# Fitting a minibinder to an Fe-S oxidoreductase

A tyrosine on a helix, with leucines beside it, marked our site on an Fe-S oxidoreductase from Spirochaetota. Nearby lay a helix rich in basic residues and a loop carrying aspartates. The binder had 73 residues. Every structure and binding effect here came from computation, not measurement.

The target: MIGKFDAILERSKTKHKEIMRKMRHLSKLSKRDFDATVHRYHDEVFAEIDCTECGLCCRNLGPVFRNTDVMHICSAIGTNEKEFRNRYLMQDPDGVGYMLKELPCPFQEADNTCAVYEERTLSCRNFPHTKSVNVQKKLVGLALDSLYCPAAFLICEKIMENYK

The starting binder: RILGAQAYLKIGGKTKPFPFLVDVDDLDDEDFQADIAELAEEVRKHKVEPTFLNRYSKEAAEIVREQLEKALQ

This is the structural model for those sequences.
């Protein structure tokens, strides 16, 4: 299983320029609606990918934590927001919001499930954002995500095949 | 090694994204340098500094910052 996901990401390394060029092009098309098609590709890929078997984004890719994300998590687990930030997060002076001090994510369990699943950040809840409204605006971000997430890459491949 | 970074500029209340694919072994790559030049042009024109989305590679973001500084000199 893990070897399968690593093999998928090795393939993404050879296609990264092509994917980025196509996604930039598609993102600039005037008033084009990609939602139904990309939402279907999302469903098809996640019918075959189980994130608890993969776990790569929790290990290699840090979510953005907004102040409201911290508030919800801390409220649910009964801890102080200042202490939570000090223990788990750091503020990036060049970025917006907070990020994890360390990877893998401290809330990833040994079986790849999330200890705070119901209170996941908005970033994690929606990742890789292929079920969003107006997914056209997310295509460039999806190209970047495909370097780190096998599901994102497989969705990119379906898009590449459909929109020659 | 190929790493991802995403910078953005806030121009007139709107956010404009600038994605980067960074091949750490080939910084002279034509596409990468064109992307750096595009960001540099917008930085000069609007006099704003980029911010980086924290979820991607910090190594790639630092490389982009260094290349941007060179382009702006």
């Amino acid at each position: 299983m893990i070897g399968k996901f690593d093999a998928i990401l090795e393939r993404s390394k050879t296609k990264h320029k092509e994917i980025m060029r196509k996604m930039r092009h598609l993102s600039k098309l005037s008033k084009r609606d990609f939602d139904a098609t990309v939402h279907r590709y999302h469903d098809e890929v996640f019918a075959e990918i189980d994130c608890t078997e993969c776990g790569l984004c929790c290990r290699n890719l840090g979510p953005v934590f907004r102040n409201t994300d911290v508030m919800h998590i801390c409220s649910a687990i009964g801890t102080n927001e200042k202490e939570f930030r000090n223990r788990y997060l750091m503020q990036d002076p060049d970025g917006v919001g907070y990020m994890l001090k360390e990877l893998p994510c401290p809330f990833q369990e040994a079986d790849n499930t999330c200890a705070v699943y119901e209170e996941r950040t908005l970033s994690c809840r929606n990742f890789p954002h292929t079920k969003s409204v107006n997914v056209q605006k997310k295509l460039v971000g999806l190209a970047l995500d495909s370097l780190y997430c096998p599901a994102a890459f497989l969705i990119c491949e379906k898009i590449m095949e459909n929109y020659k | 090694r190929i790493l991802g970074a995403q910078a953005y500029l806030k121009i007139g209340g709107k956010t404009k994204p600038f994605p980067f694919l960074v091949d750490v072994d080939d910084l002279d790559d034509e596409d990468f340098q064109a992307d750096i030049a595009e960001l540099a042009e917008e930085v000069r024109k609007h006099k704003v500094e980029p911010t980086f989305l924290n979820r991607y590679s910090k190594e790639a973001a630092e490389i982009v910052r260094e290349q941007l500084e060179k382009a702006l000199q």

Each mutant was built on, and compared with, the best design so far, which I'll call the working design.

## The strands and their neighbouring loops

Let's begin with Ile2→Leu, Gln6→Ile and Pro19→Val. Against the starting binder, the predicted outcome was a large loss. Ile2 had rested against target His16, Gln6 against target Leu144, and Pro19 against target Met20, Val140 and Leu144. The new branched side chains may have fitted poorly, but the mutant could not be placed reliably, so the cause stayed open.

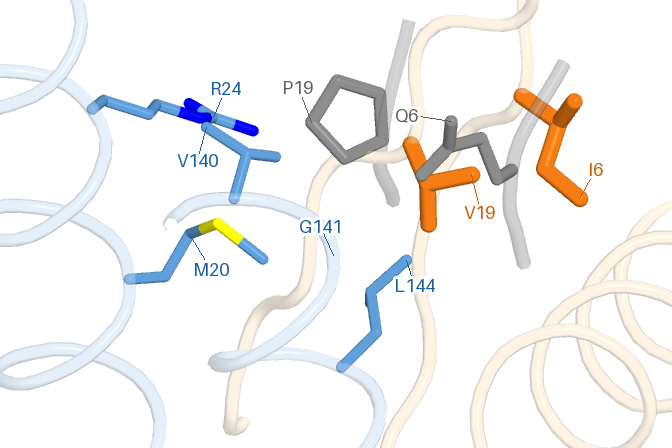
Pro19→Val and Gln6→Ile are overlaid on the earlier pose near target Met20, Val140 and Leu144, with old side chains gray, new ones orange and target residues blue. Each close-up shows one of several predicted models, with close polar atoms joined by dashes; only those that persist from model to model count as bonds in the text.

Leu21→Val, Thr51→Tyr and Tyr56→Ser left a binder predicted to be about equally good, and were not kept. The shorter Val21 lost target Met20. Ser56 gave up the tyrosine's contacts with target Leu61, Leu144, Asp145 and Tyr148. Meanwhile, Tyr51 gained a hydrogen bond to target Asp94, and Ile2 and Asn54 found new contacts, so gains may have offset losses.

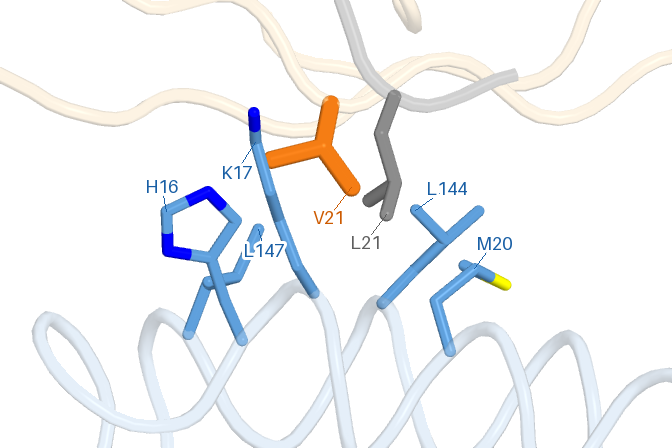
Leu21→Val is shown beside target His16, Met20 and Leu147.

With Gly4→Met and Gln6→Met, the binder was predicted to hold the target far less firmly. Gly4, on the first strand, had made a backbone hydrogen bond to target Tyr148, our landmark tyrosine. No dependable complex emerged. Perhaps so close an approach left no room for methionine, although neither change was tested alone.

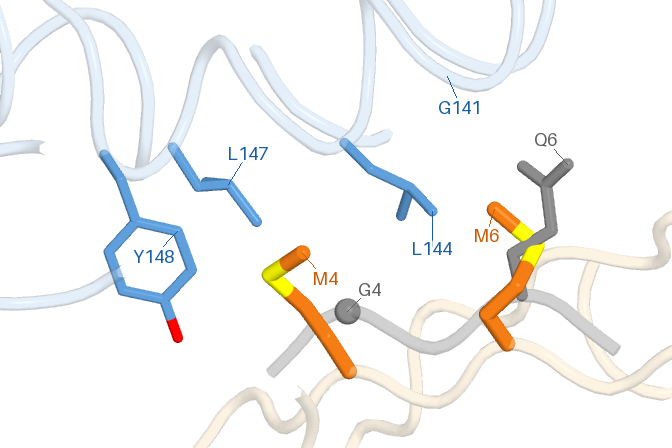
Gly4→Met and Gln6→Met appear with target Leu144, Leu147 and Tyr148.

After Tyr8→Phe and Leu21→His, computed affinity roughly held, and the working design stayed. Position 8 made no lasting contact either way. His21 preserved the leucine's packing against target His16, Met20 and Leu147, and added hydrogen bonds to target His16 and the backbone of target Ala143. Apparently this spot could accept a polar group, though extra hydrogen bonds did not guarantee a gain.

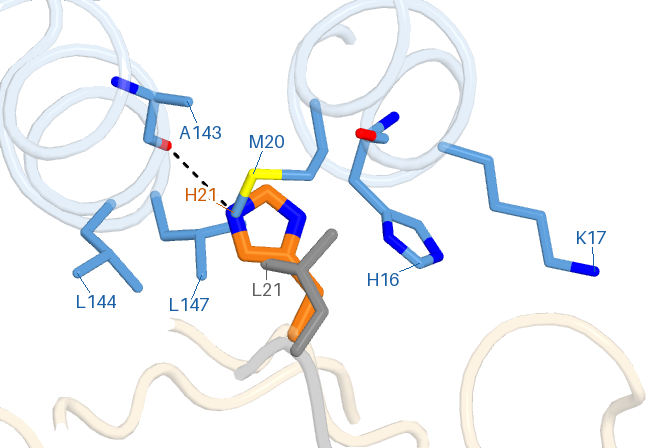
Leu21→His is shown among target His16, Met20, Ala143 and Leu147.

The mutant with Tyr8→Ile and Asp29→Val was classed by prediction as affinity-reducing. Tyr8 had no regular partner, but Asp29, in a binder loop, had formed a salt bridge with target Lys17. Valine lacks the charge for that pairing, a plausible cause, though the mutant's placement was uncertain and Ile8 might have disturbed the fold.

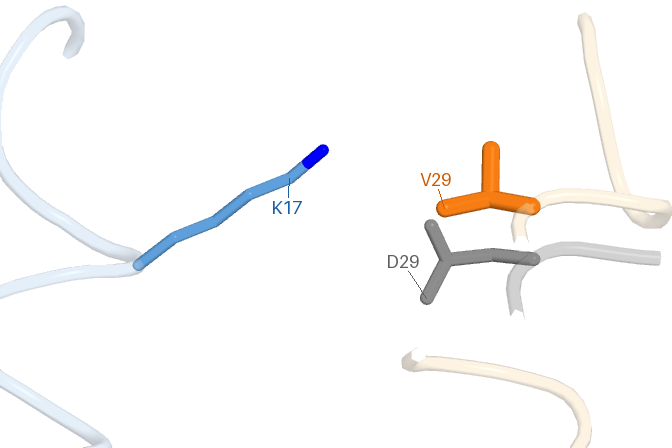
Asp29→Val appears beside target Lys17.

Once Pro19→Asp and Leu21→Gln went in, the working design was outperformed in predicted binding. On the second strand, Asp19 retained the backbone hydrogen bond to target Arg24 and the packing against target Val140 and Leu144, but lost target Met20. Gln21 preserved the leucine's contacts and hydrogen-bonded to target His16, while Gln6 slipped off target Leu144. Glutamine's amide may have suited this partly polar patch, but the credit belonged to the pair. Both changes were carried forward.

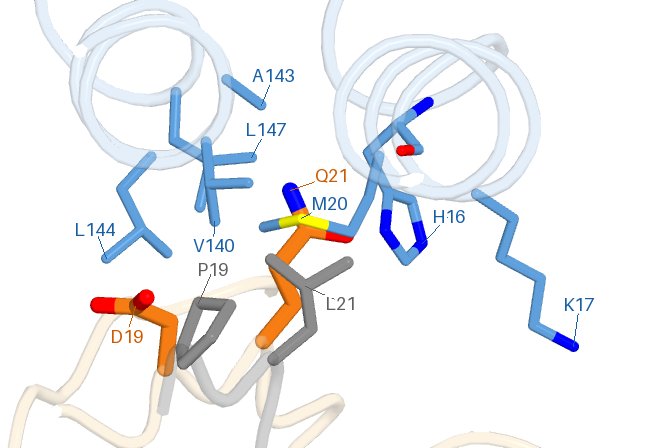
Leu21→Gln and Pro19→Asp are shown with target His16, Met20, Val140 and Leu144.

## The edges of the interface

For Thr51→His and Leu53→Phe, the predicted binding outcome was a wash. Position 51 traded contact with target Pro93 for packing and a hydrogen bond with target Asp94. Leu53 had only grazed target Asp92, whereas Phe53 lay against target Met99. These loop contacts brought no clear advantage, and neither change was kept.

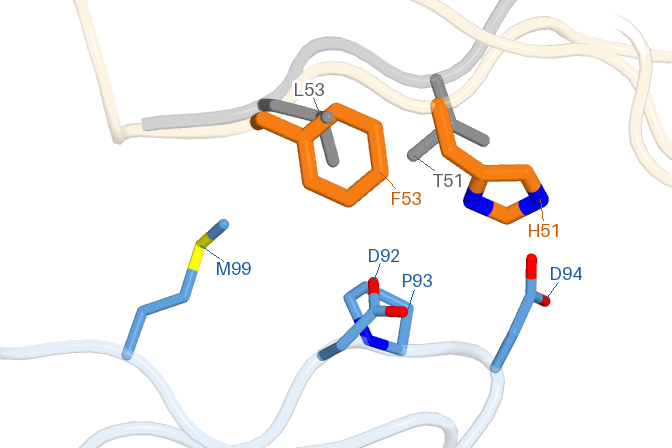
Leu53→Phe and Thr51→His appear near target Asp92, Pro93, Asp94 and Met99.

Ile2→Asn and Ser57→Phe left a much weaker binder in the prediction. Ile2 had nestled against target His16 and Leu147, while Ser57 had brushed target Tyr148. Asparagine may have sacrificed nonpolar packing, or phenylalanine may have crowded the tyrosine. Without a trustworthy bound structure, these remained guesses.

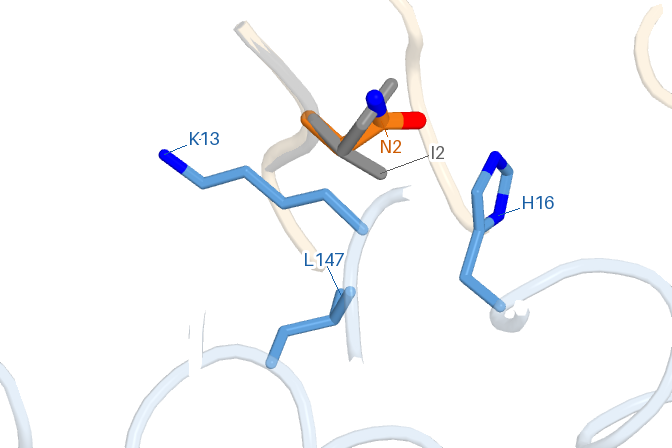
Ile2→Asn is overlaid on the earlier pose beside target Lys13, His16 and Leu147.

With Gln6→Arg and Pro17→Glu, the modelled binder held the target more firmly. Neither old residue had a persistent contact. Arg6 merely skimmed target Gly141 and Leu144, and Glu17 found no partner, so direct contacts explained little. Elsewhere, Gln21 gained a hydrogen bond to the backbone of target Ala143, and Tyr56 a backbone hydrogen bond to target Tyr148, suggesting a subtle reseating. Both changes joined the working design.

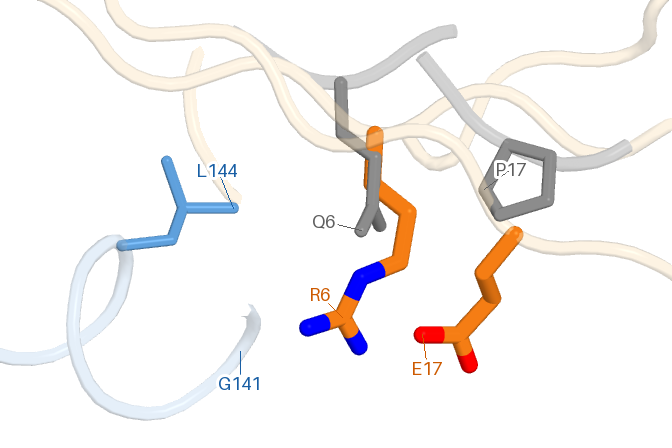
Gln6→Arg and Pro17→Glu are shown with target Gly141 and Leu144.

## Around the binder's Tyr56

As a result of Tyr56→Ser and Ser57→Asn, predicted affinity fell sharply. The ring of Tyr56 had sat among target Leu61, Leu144 and Tyr148, and the residue had hydrogen-bonded to target Asp145. No convincing complex formed. Serine was probably too small for that space, but remember that it had been tolerated earlier in different company.

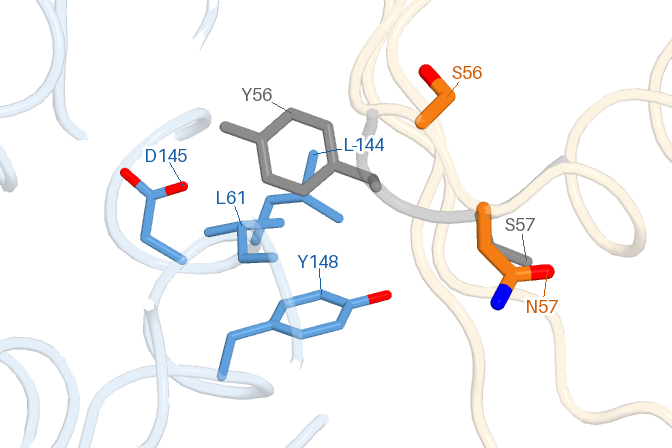
Tyr56→Ser and Ser57→Asn are overlaid on the earlier pose near target Leu61, Leu144, Asp145 and Tyr148.

The mutant pairing Gln21→Val with Tyr56→Ser was computed to be strongly affinity-reducing. Its position on the target was unresolved. Valine could not supply the glutamine's hydrogen bonds to target His16 and Ala143, and serine lacked the ring. The earlier mutant that tolerated Val21 and Ser56 also carried Tyr51, a possible compensation, though other positions differed too.

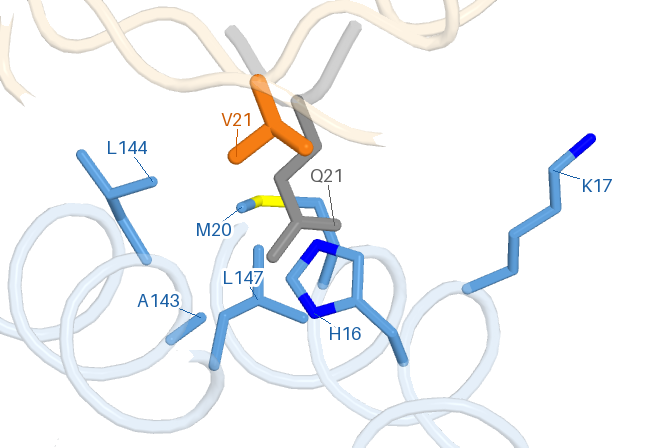
Gln21→Val appears among target His16, Met20, Ala143 and Leu147.

Had Phe20→Val and Tyr56→His gone ahead, we would have given up what was predicted to be much the better binder. Phe20 had hardly reached target Leu144, so it may have mainly supported the binder's own fold. Histidine offered a smaller, more polar ring to the target leucines around position 56. With no reliable arrangement to inspect, either change could have been responsible.

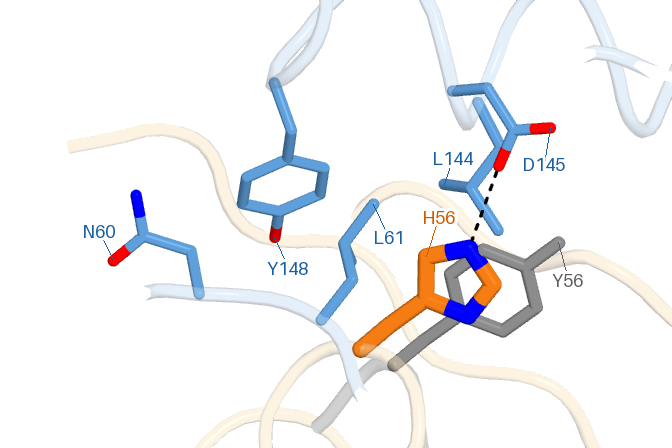
Tyr56→His is shown with target Leu61, Leu144, Asp145 and Tyr148.

## The acidic helix, strands and loop

For Ala5→Met and Asp35→Leu, the computed outcome was a large loss in binding. Position 5 only glanced off target Leu144, before and after. Asp35, on the binder's first helix, had formed a salt bridge with target Arg24, whereas Leu35 made no stable contact. Binder Arg55 also lost target Leu61. The missing charge pair seemed the likeliest explanation, although it was not isolated.

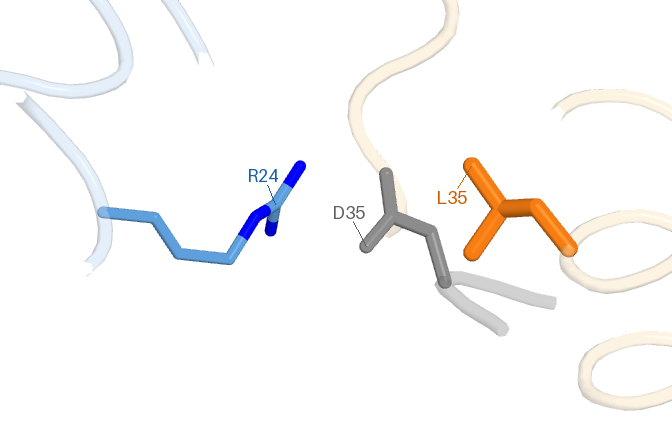
Asp35→Leu appears beside target Arg24.

Gly4→Asn and Arg6→Gln left a binder expected to be far weaker, with no well-defined place on the target. Gly4 had still held its backbone hydrogen bond to target Tyr148, while Arg6 had made only faint contacts. Since earlier working designs had carried Gln6, suspicion fell on adding a side chain at position 4, though losing arginine may have contributed.

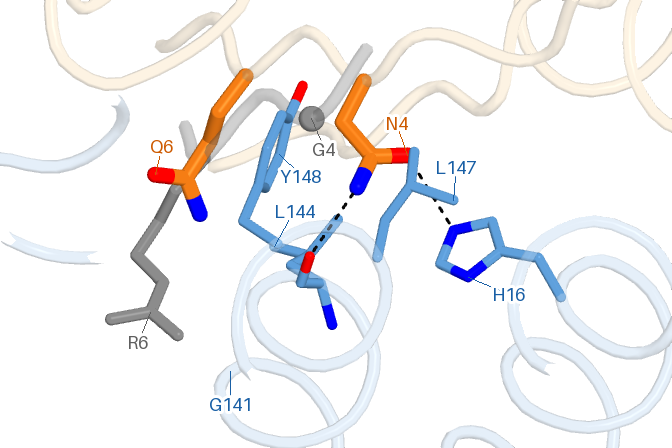
Gly4→Asn and Arg6→Gln are shown near target Gly141, Leu144 and Tyr148.

With Gln21→Val, Gln33→Leu and Thr51→Tyr, the binder was predicted to grip the target more firmly. Val21 kept packing against target His16 and Leu147, but lost target Met20 and the hydrogen bonds. Position 33 had no consistent partner in either form. Where Thr51 had scarcely met target Asp94, Tyr51 lay against both that residue and target Asp92.

Elsewhere, Arg6 engaged target Leu144, Leu53 reached target Asp92, and Asn54 hydrogen-bonded to the backbone of target Leu100. Arg55 lost target Leu61, and Tyr56 its backbone bond to target Tyr148. A better-seated loop may have outweighed the losses, but no single change could claim the gain. All three were carried forward.

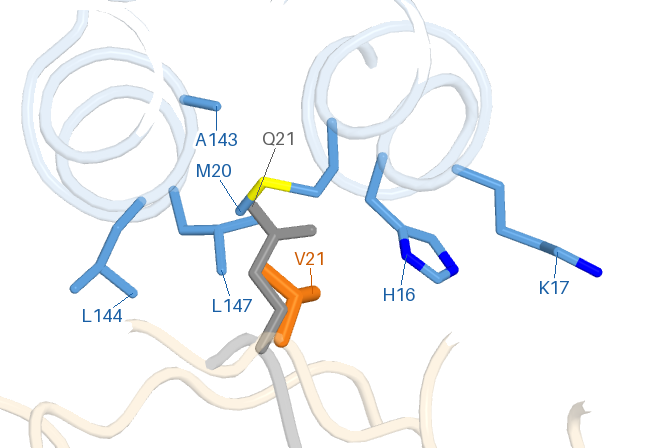
Gln21→Val is shown beside target His16, Met20, Ala143 and Leu147.

As a result of Asn54→Glu and Tyr56→Ser, computed affinity dropped steeply. Asn54 had hydrogen-bonded to the backbone of target Leu100 and Lys101; Glu54 instead touched target Val64 and bonded to target Ser123. Ser56 kept none of the tyrosine's contacts, and binder Arg55 shifted onto target Leu144 and Asp145. The loop seemed to have rearranged, and this time having Val21 and Tyr51 was not enough.

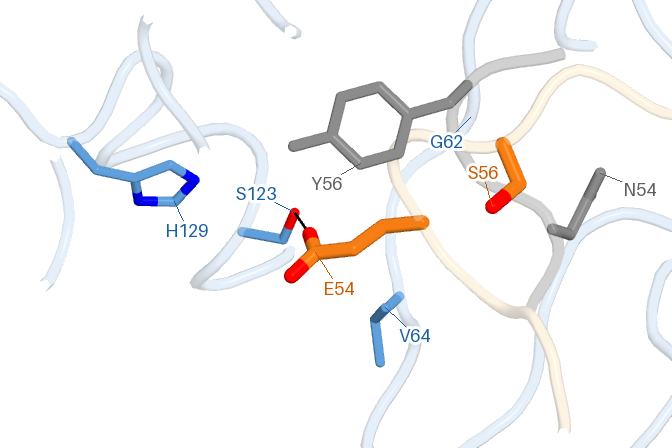
Asn54→Glu and Tyr56→Ser appear near target Gly62, Val64, Ser123 and His129, with the old binder overlaid on the new pose.

## The whole interface

The best design carried Gln6→Arg, Pro17→Glu, Pro19→Asp, Leu21→Val, Gln33→Leu and Thr51→Tyr. It was predicted to bind far better than the start, through a confidently modelled interface.

Its sequence: RILGARAYLKIGGKTKEFDFVVDVDDLDDEDFLADIAELAEEVRKHKVEPYFLNRYSKEAAEIVREQLEKALQ

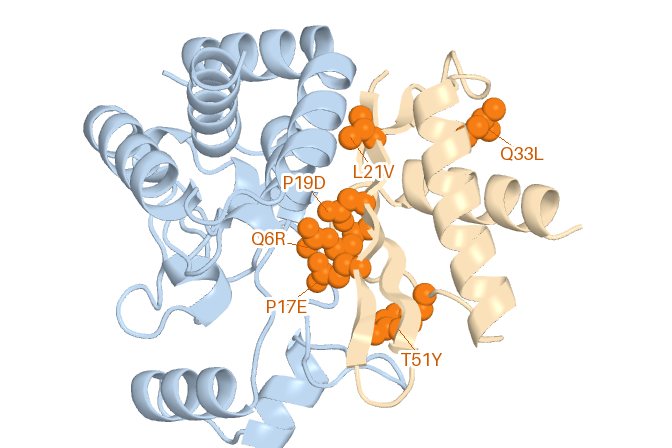
The whole final complex shows the target in pale blue and the binder in pale orange, with side chains that differ from the start as orange spheres.

So what did this target want? Along the binder's strands, the predictions favored a nonpolar side chain at 2 against target His16 and Leu147, and glycine at 4 beside target Tyr148. Position 19 kept its backbone bond to target Arg24 as proline or aspartate. Position 21 accepted polar or nonpolar side chains that packed against target His16 and Leu147. Arg6 and Glu17 were favored as a pair, for unclear reasons.

Facing the basic helix, the predictions favored acidic residues at binder positions 29, 31 and 35, opposite target Lys17, Arg21 and Arg24. In the binder's loop, they favored tyrosine at 51 against the target's aspartates, asparagine at 54 for bonds to the target's backbone, and tyrosine at 56 for both packing and hydrogen bonding.

The predictions argued against bulk at 4, nonpolar replacements at 29 or 35 and, in most settings, shrinking Tyr56. Because the changes always came in groups, each of these preferences remained an inference.